User: The target is a winged helix DNA-binding domain-containing protein from Halobacteria: MDLPPDLTLIHQPTRLQIMGLLYRNRDVSYTRIRDLLDLTDGNLASHAESLEDAGYIETRQAWTQSGFETRYRITQSGVSTFQTYLQELRQFLDEVESE

The starting nanobody, numbered sequentially like the target, is: QVQLVESGGALVQPGGSLRLSCAASGFTFSNYTMRWYRQAPGKEREWVAAITPGGGTTTYEDSVKGRFTISRDDARNTVYLQMNSLKPEDTAVYYCAAKERYTGGKPPKELGIYHWGQGTQVTVSS

A model of the two together, with the target as the first chain:
């Protein structure tokens, strides 16, 4: 499968999981993502920064009973790019399975 | 104490060029990803471009790729946006933003703080 550079960023196991979670839930806390995906703070922060650098997600703060928490939100660009990625994956699977 | 001050916004004709500057103070500039956003009347603020510490990676929103260039001068604590081939749809208030990169020593809840400038108006009118 030969992907455009933009989709190569998403086609990494951890970043794919992060994008998939945010695509479904739109806005999720740092702690929730870390715990669901069993990531270290450094691993999650590094991958999330790469996605944010590309404009696919944004970071924001929210106030909770236990203080401020970091949250991630998928952007419109992130939604569009992830949908294109899913289309490429579907096409690849169709090609493989037809044979 | 954190300040971001944009400058360089102007009225220009379609096809023209403009260079925006954002002077930063009150934080260690070299640890921060610098970003440009814009907000047109009646629209939500949208991301335009980003540049990582040291200038290692630059990224752009699709509609500005090939026309806009983000750069930084860490010695002067300044980020720039060179805008070429300007179109009427580029009309907006342009905002500079700064976000600290994770270095391992900060609590997770301190990640996600953006510092914002006041904005500079860019108008592209035929």
């Amino acid at each position: 499968m030969d992907l455009p550079p933009d989709l190569t960023l998403i086609h990494q196991p951890t970043r794919l999981q992060i994008m998939g979670l945010l695509y479904r839930n739109r806005d999720v806390s740092y702690t929730r993502i870390r715990d669901l995906l069993d990531l270290t703070d450094g691993n999650l922060a590094s991958h999330a920064e790469s996605l944010e650098d590309a404009g696919y997600i944004e970071t924001r703060q929210a106030w909770t009973q236990s203080g401020f928490e970091t949250r991630y939100r998928i952007t419109q660009s992130g939604v569009s790019t992830f949908q294109t990625y899913l289309q490429e994956l579907r096409q690849f699977l169709d090609e493989v399975e037809s044979e | 104490q954190v300040q971001l001050v944009e400058s360089g916004g102007a009225l220009v004709q379609p096809g023209g060029s403009l260079r925006l500057s954002c002077a930063a103070s009150g934080f260690t500039f070299s640890n921060y990803t610098m970003r440009w956003y814009r907000q047109a009347p009646g629209k939500e603020r949208e991301w335009v471009a980003a540049i990582t510490p040291g200038g290692g990676t630059t990224t752009y929103e699709d509609s500005v790729k090939g026309r806009f260039t983000i750069s930084r001068d860490d010695a002067r604590n300044t980020v720039y946006l060179q805008m070429n081939s300007l179109k009427p749809e580029d009309t907006a208030v342009y905002y500079c933003a700064a976000k600290e990169r994770y270095t391992g020593g900060k609590p997770p809840k301190e990640l996600g703080i953006y510092h914002w400038g006041q904005g500079t108006q860019v108008t592209v009118s035929s």

Model: All structures and outcomes here are model predictions, untested by experiment.

User: What happens on changing binder threonine 52 to isoleucine and lysine 109 to glutamate?

Model: Predicted affinity is higher, and this variant becomes the template. Binder position 52 only grazes target Asp53 either way. Glu109 keeps the backbone hydrogen bond to target Gln61, adds one to target Thr70 and rests against target Phe68, while binder Lys99 stops touching target Thr59. A better seated CDR3 loop may explain the gain, but neither replacement can be credited alone.

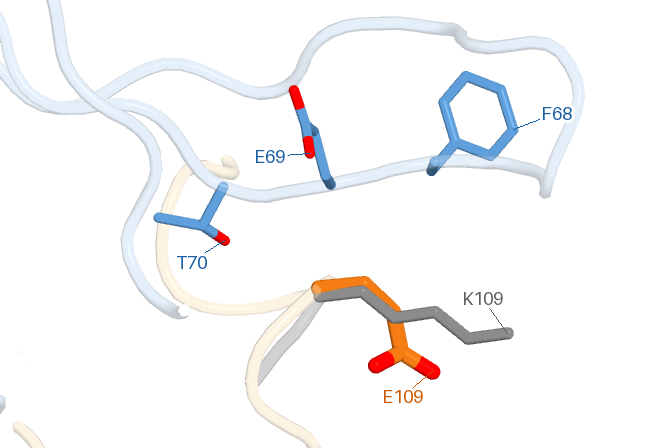
Lysine 109 to glutamate, with the old side chain gray, the new one orange, and target Phe68, Glu69 and Thr70 blue. Throughout, dashed lines are the polar contacts of just the one model drawn; only those that persist from model to model count as bonds in the text.

User: What about glutamate 110 to phenylalanine with glycine 112 to isoleucine?

Model: The modelled interaction gets much weaker. In the template, Glu110 brushes target Gln61 and Thr70, and Gly112 bonds to that threonine through its backbone. The variant has no reliable placement. Isoleucine may crowd the loop, though either change could be responsible.

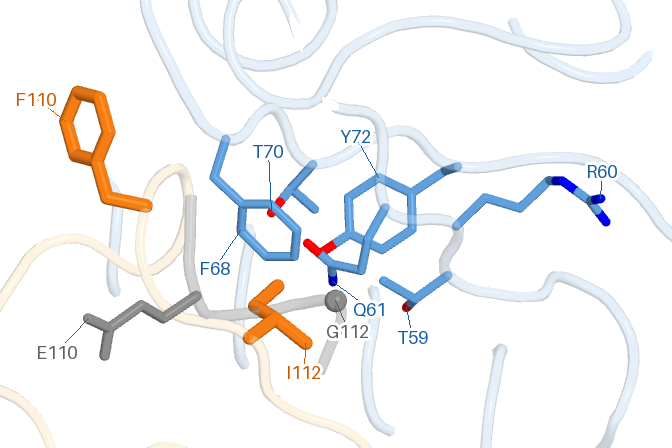
Glutamate 110 to phenylalanine and glycine 112 to isoleucine, near target Gln61 and Thr70.

User: And binder threonine 59 to glutamate with arginine 101 to histidine?

Model: Predicted affinity is far lower, and the binding arrangement becomes uncertain. Binder Thr59 originally hydrogen-bonds to the backbone of target Asp53, while Arg101 forms salt bridges with target Glu49 and Asp53. Adding negative charge and removing positive charge probably suits this acidic helix poorly.

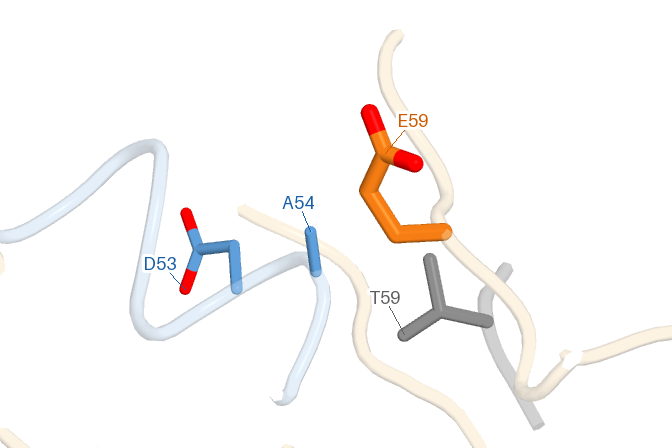
Binder threonine 59 to glutamate, beside target Asp53 and Ala54.

User: How does isoleucine 52 to histidine with tyrosine 102 to lysine fare?

Model: It greatly weakens the modelled interaction, leaving no trustworthy structure. The template's Ile52 hardly reaches target Asp53, but Tyr102 lies over target Gly42 and Ala45. Lysine may cover these small residues less well than a ring, although its effect is not isolated.

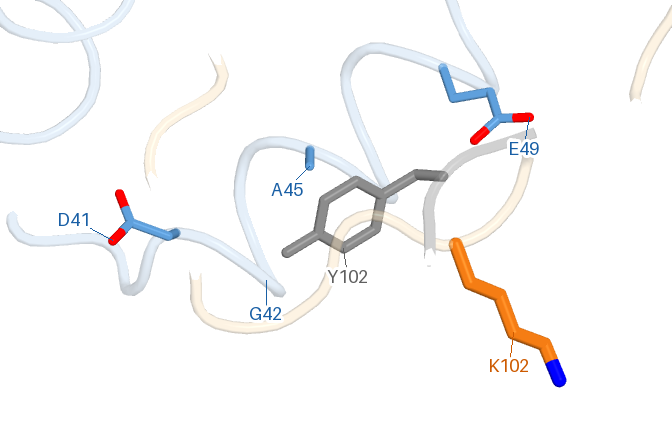
Tyrosine 102 to lysine, with target Gly42, Ala45 and Glu49.

User: What does isoleucine 113 to glutamine do?

Model: Predicted affinity is lower. Glutamine keeps the contact with target Gln61 and adds a hydrogen bond to it. However, binder Pro108 loses its backbone bond to target Thr70, and binder Glu109 leaves target Phe68. These losses seem to outweigh the new bond and some added packing elsewhere.

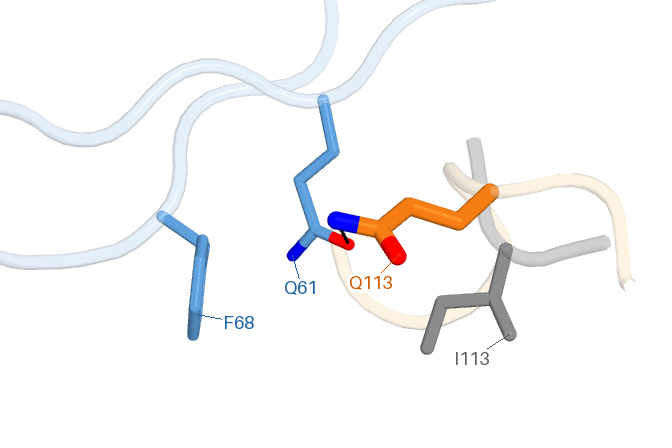
Isoleucine 113 to glutamine, beside target Gln61 and Phe68.

User: And tyrosine 102 to histidine?

Model: The modelled interaction becomes far weaker. Histidine retains the backbone bond to target Glu49 and the contact with target Ala45, but leans on that glutamate instead of target Gly42. The smaller, more polar ring may cover the helix poorly, though this modest shift hardly explains so large a drop.

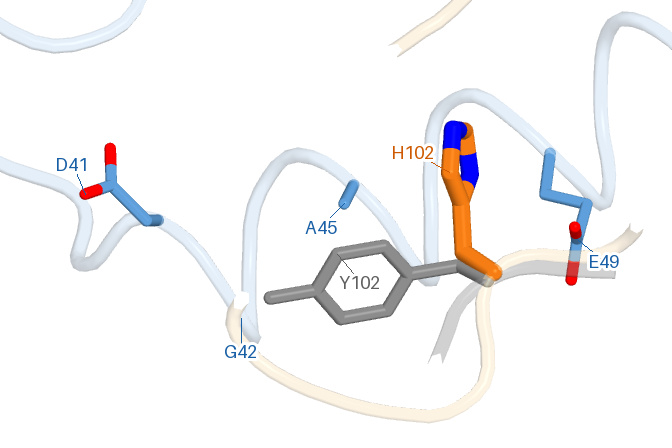
Tyrosine 102 to histidine, with target Gly42, Ala45 and Glu49.

User: What about leucine 111 to phenylalanine?

Model: This lowers predicted affinity. Leucine nestles against target Tyr30 and Thr70, with a backbone bond to the latter. Phenylalanine touches target Tyr30 and Ala45 but gives up Thr70, and binder Pro108 and Glu109 each lose a backbone bond, although binder Gly112 gains one. The bulkier ring probably displaces the loop.

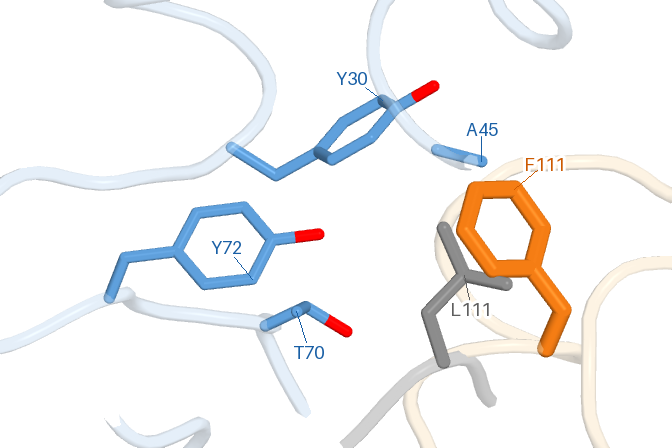
Leucine 111 to phenylalanine, among target Tyr30, Ala45, Thr70 and Tyr72.

User: What follows from glutamate 109 to tyrosine?

Model: The modelled interaction weakens. Tyrosine reaches target Tyr30 but abandons target Gln61, Phe68 and Thr70. Binder Leu111 loses target Tyr30, and binder Pro108 trades its bond to target Thr70 for contact with target Asp41 and Ala45, suggesting a shifted loop.

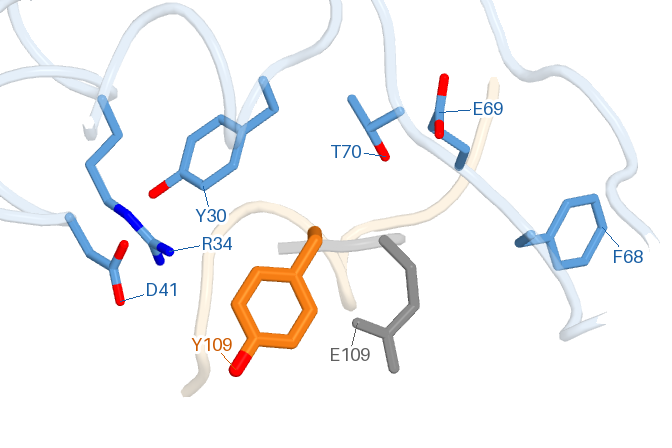
Glutamate 109 to tyrosine, near target Tyr30, Phe68 and Thr70.

User: And proline 108 to leucine with glycine 112 to aspartate?

Model: Predicted affinity falls sharply, and the binder cannot be placed with confidence. Both original residues make backbone bonds to target Thr70, and the proline also meets target Tyr30. The loop's shape may depend on proline's rigidity, glycine's freedom, or both.

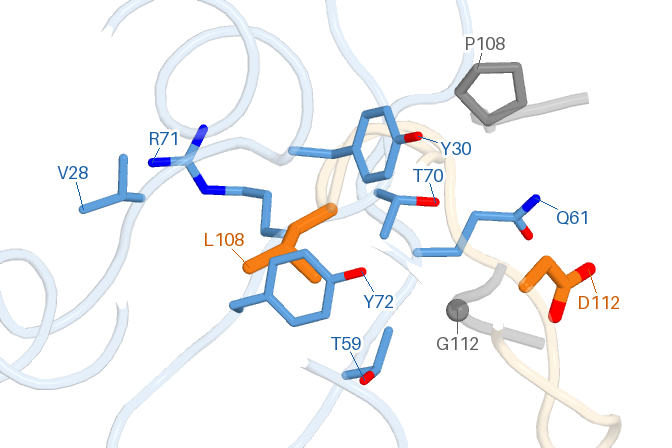
Proline 108 to leucine and glycine 112 to aspartate, near target Tyr30, Gln61 and Thr70.

User: What about binder glycine 55 to serine?

Model: The modelled interaction gets stronger, so Ser55 joins the template. Neither residue touches the target consistently from this CDR2 position, so the contacts do not explain the gain.

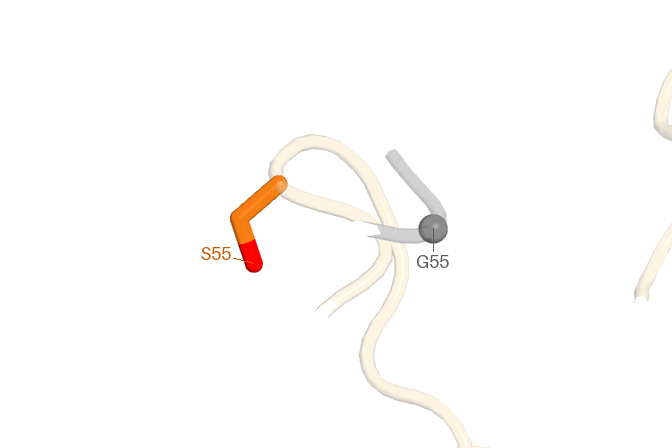
Binder glycine 55 to serine, with no target residue close enough to draw.

User: How does glutamate 109 to tyrosine fare on this template?

Model: Predicted affinity is again lower. Tyrosine now only skims target Thr70, losing both backbone bonds and the contact with target Phe68. Binder Pro108 shifts as before, and binder Leu111 no longer packs against target Tyr30 or Thr70, again suggesting an unseated loop.

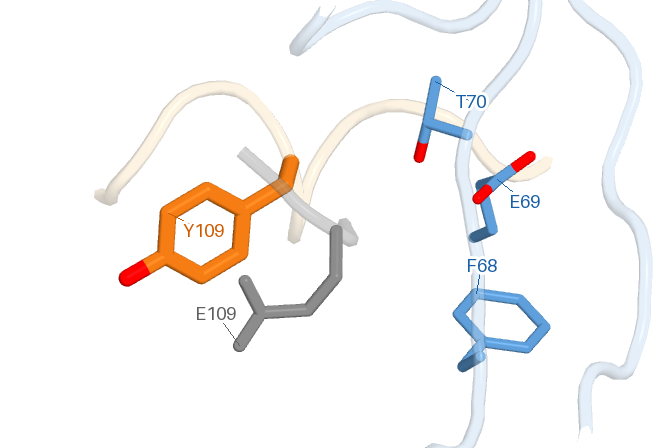
Glutamate 109 to tyrosine, beside target Phe68, Glu69 and Thr70.

User: And binder isoleucine 52 to glutamate?

Model: The modelled interaction is much weaker, with no dependable arrangement. In the current template, isoleucine rests against target Asp53. Glutamate would put two negative charges together, so repulsion is a likely cause.

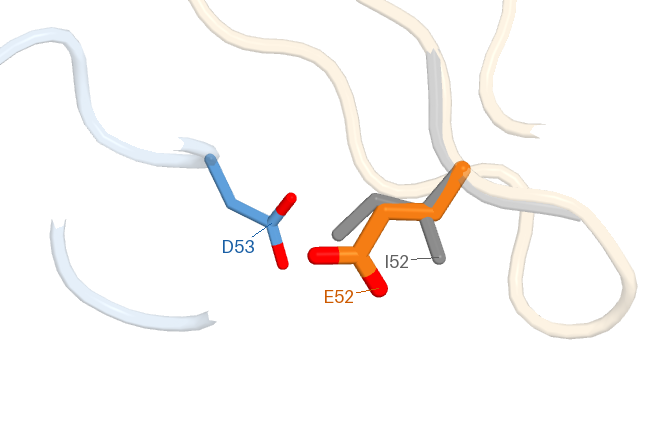
Binder isoleucine 52 to glutamate, beside target Asp53.

User: What does lysine 99 to aspartate do?

Model: Predicted affinity drops steeply, and no convincing complex emerges. Lysine lies against target Glu52 and forms a salt bridge with it. Aspartate probably turns that attraction into repulsion.

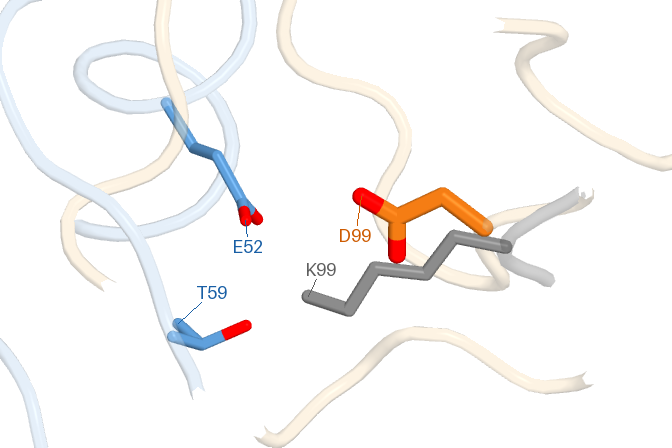
Lysine 99 to aspartate, near target Glu52 and Thr59.

User: What about isoleucine 52 to threonine with glutamate 109 to lysine?

Model: Restoring these starting residues makes the modelled interaction far weaker. Threonine scarcely reaches target Asp53, where isoleucine packs. Lysine keeps the backbone bond to target Thr70 but loses target Gln61 and Phe68. This supports the template's pair without separating their contributions.

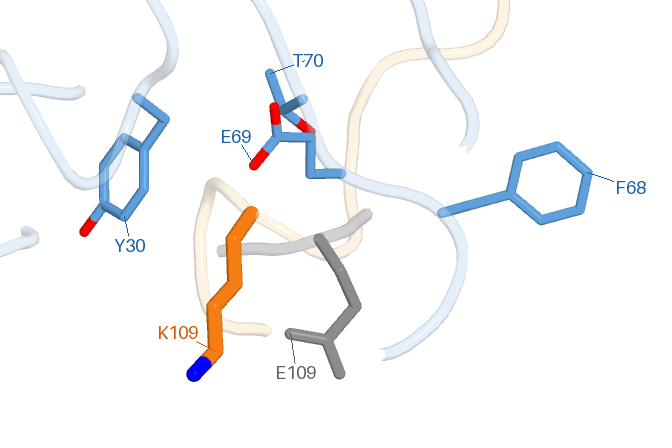
Glutamate 109 to lysine, with target Tyr30, Phe68 and Thr70.

User: And glutamate 109 to proline?

Model: Predicted affinity is much lower. Proline preserves the contacts with target Gln61 and Phe68 but loses the bond to target Thr70, plausibly because it has no backbone NH to donate. Neighboring binder Pro108 also loses its contacts with target Tyr30 and Thr70.

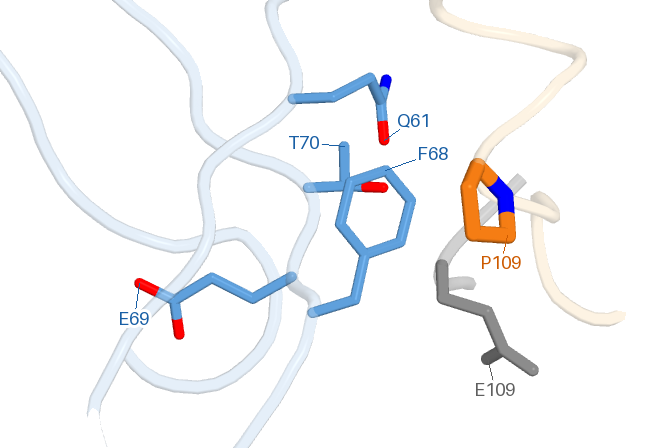
Glutamate 109 to proline, beside target Gln61, Phe68 and Thr70.

User: How about tyrosine 102 to arginine with proline 108 to threonine?

Model: The modelled interaction weakens greatly, leaving the binder's position unresolved. The variant removes the rings that cover target Gly42, Ala45 and Tyr30. Polar substitutes may fit these surfaces poorly, but the loss cannot be assigned to either alone.

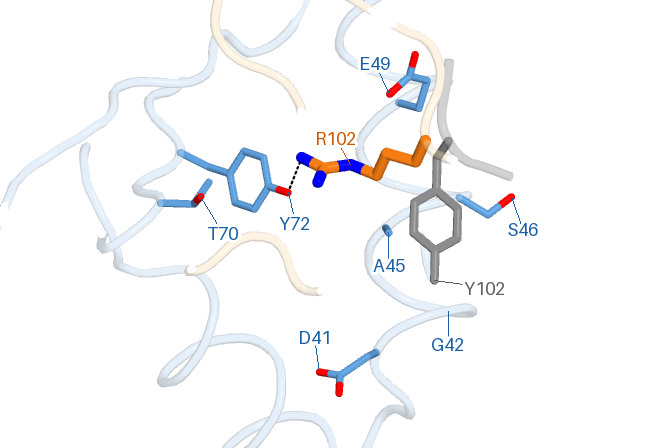
Tyrosine 102 to arginine, near target Gly42, Ala45 and Glu49.

User: What happens with lysine 99 to glutamine?

Model: Predicted affinity is far lower, without a reliable bound structure. Neutral glutamine cannot replace the salt bridge to target Glu52. Together with the aspartate variant, this suggests that avoiding repulsion is not enough, and that lysine's positive charge, and perhaps its reach, matters.

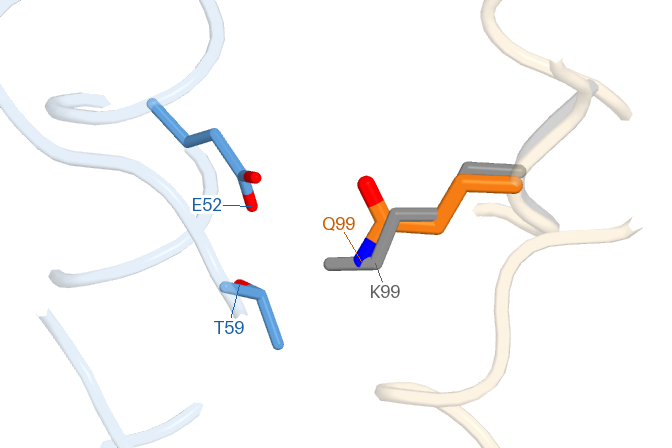
Lysine 99 to glutamine, near target Glu52 and Thr59.

User: And threonine 103 to tyrosine?

Model: Predicted affinity is higher, and Tyr103 enters the template. Neither side chain makes a lasting target contact from this CDR3 position, so the reason is unclear.

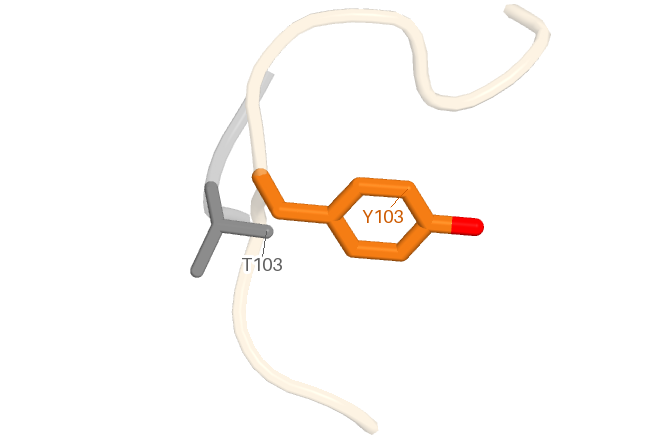
Threonine 103 to tyrosine, with no target residue close enough to draw.

User: Which design comes out best overall?

Model: The nanobody carrying Ile52, Ser55, Tyr103 and Glu109 has much higher predicted affinity than the start, and a confidently modelled interface. Its sequence is: QVQLVESGGALVQPGGSLRLSCAASGFTFSNYTMRWYRQAPGKEREWVAAIIPGSGTTTYEDSVKGRFTISRDDARNTVYLQMNSLKPEDTAVYYCAAKERYYGGKPPEELGIYHWGQGTQVTVSS

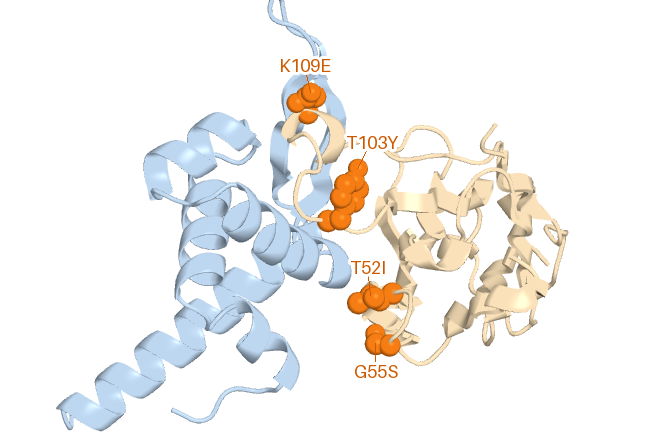
The final complex, with the target pale blue, the binder pale orange and side chains that differ from the start as orange spheres.

User: What does this target want from a binder?

Model: The predictions favor positive side chains facing the acidic helix: binder Lys99 at target Glu52, and binder Arg101 at target Glu49 and Asp53. They also favor tyrosine at binder position 102, over target Gly42 and Ala45, and uncharged isoleucine at binder position 52. Binder Arg35, Trp47, Thr59 and Tyr114 contact this region too, though none is varied alone.

Along the target's strands, the models favor a CDR3 shape that allows backbone bonds to target Gln61 and Thr70. The best design achieves this with rigid Pro108, Glu109 against target Phe68, aliphatic Leu111 and Ile113, and tiny Gly112. Binder Ser55 and Tyr103 help without steady target contact.

The predictions argue against acidic replacements facing the acidic helix, neutralizing binder Lys99, aromatic rings at binder positions 109 or 111, and proline at 109. A new contact appears not to pay when it costs the loop its existing backbone bonds.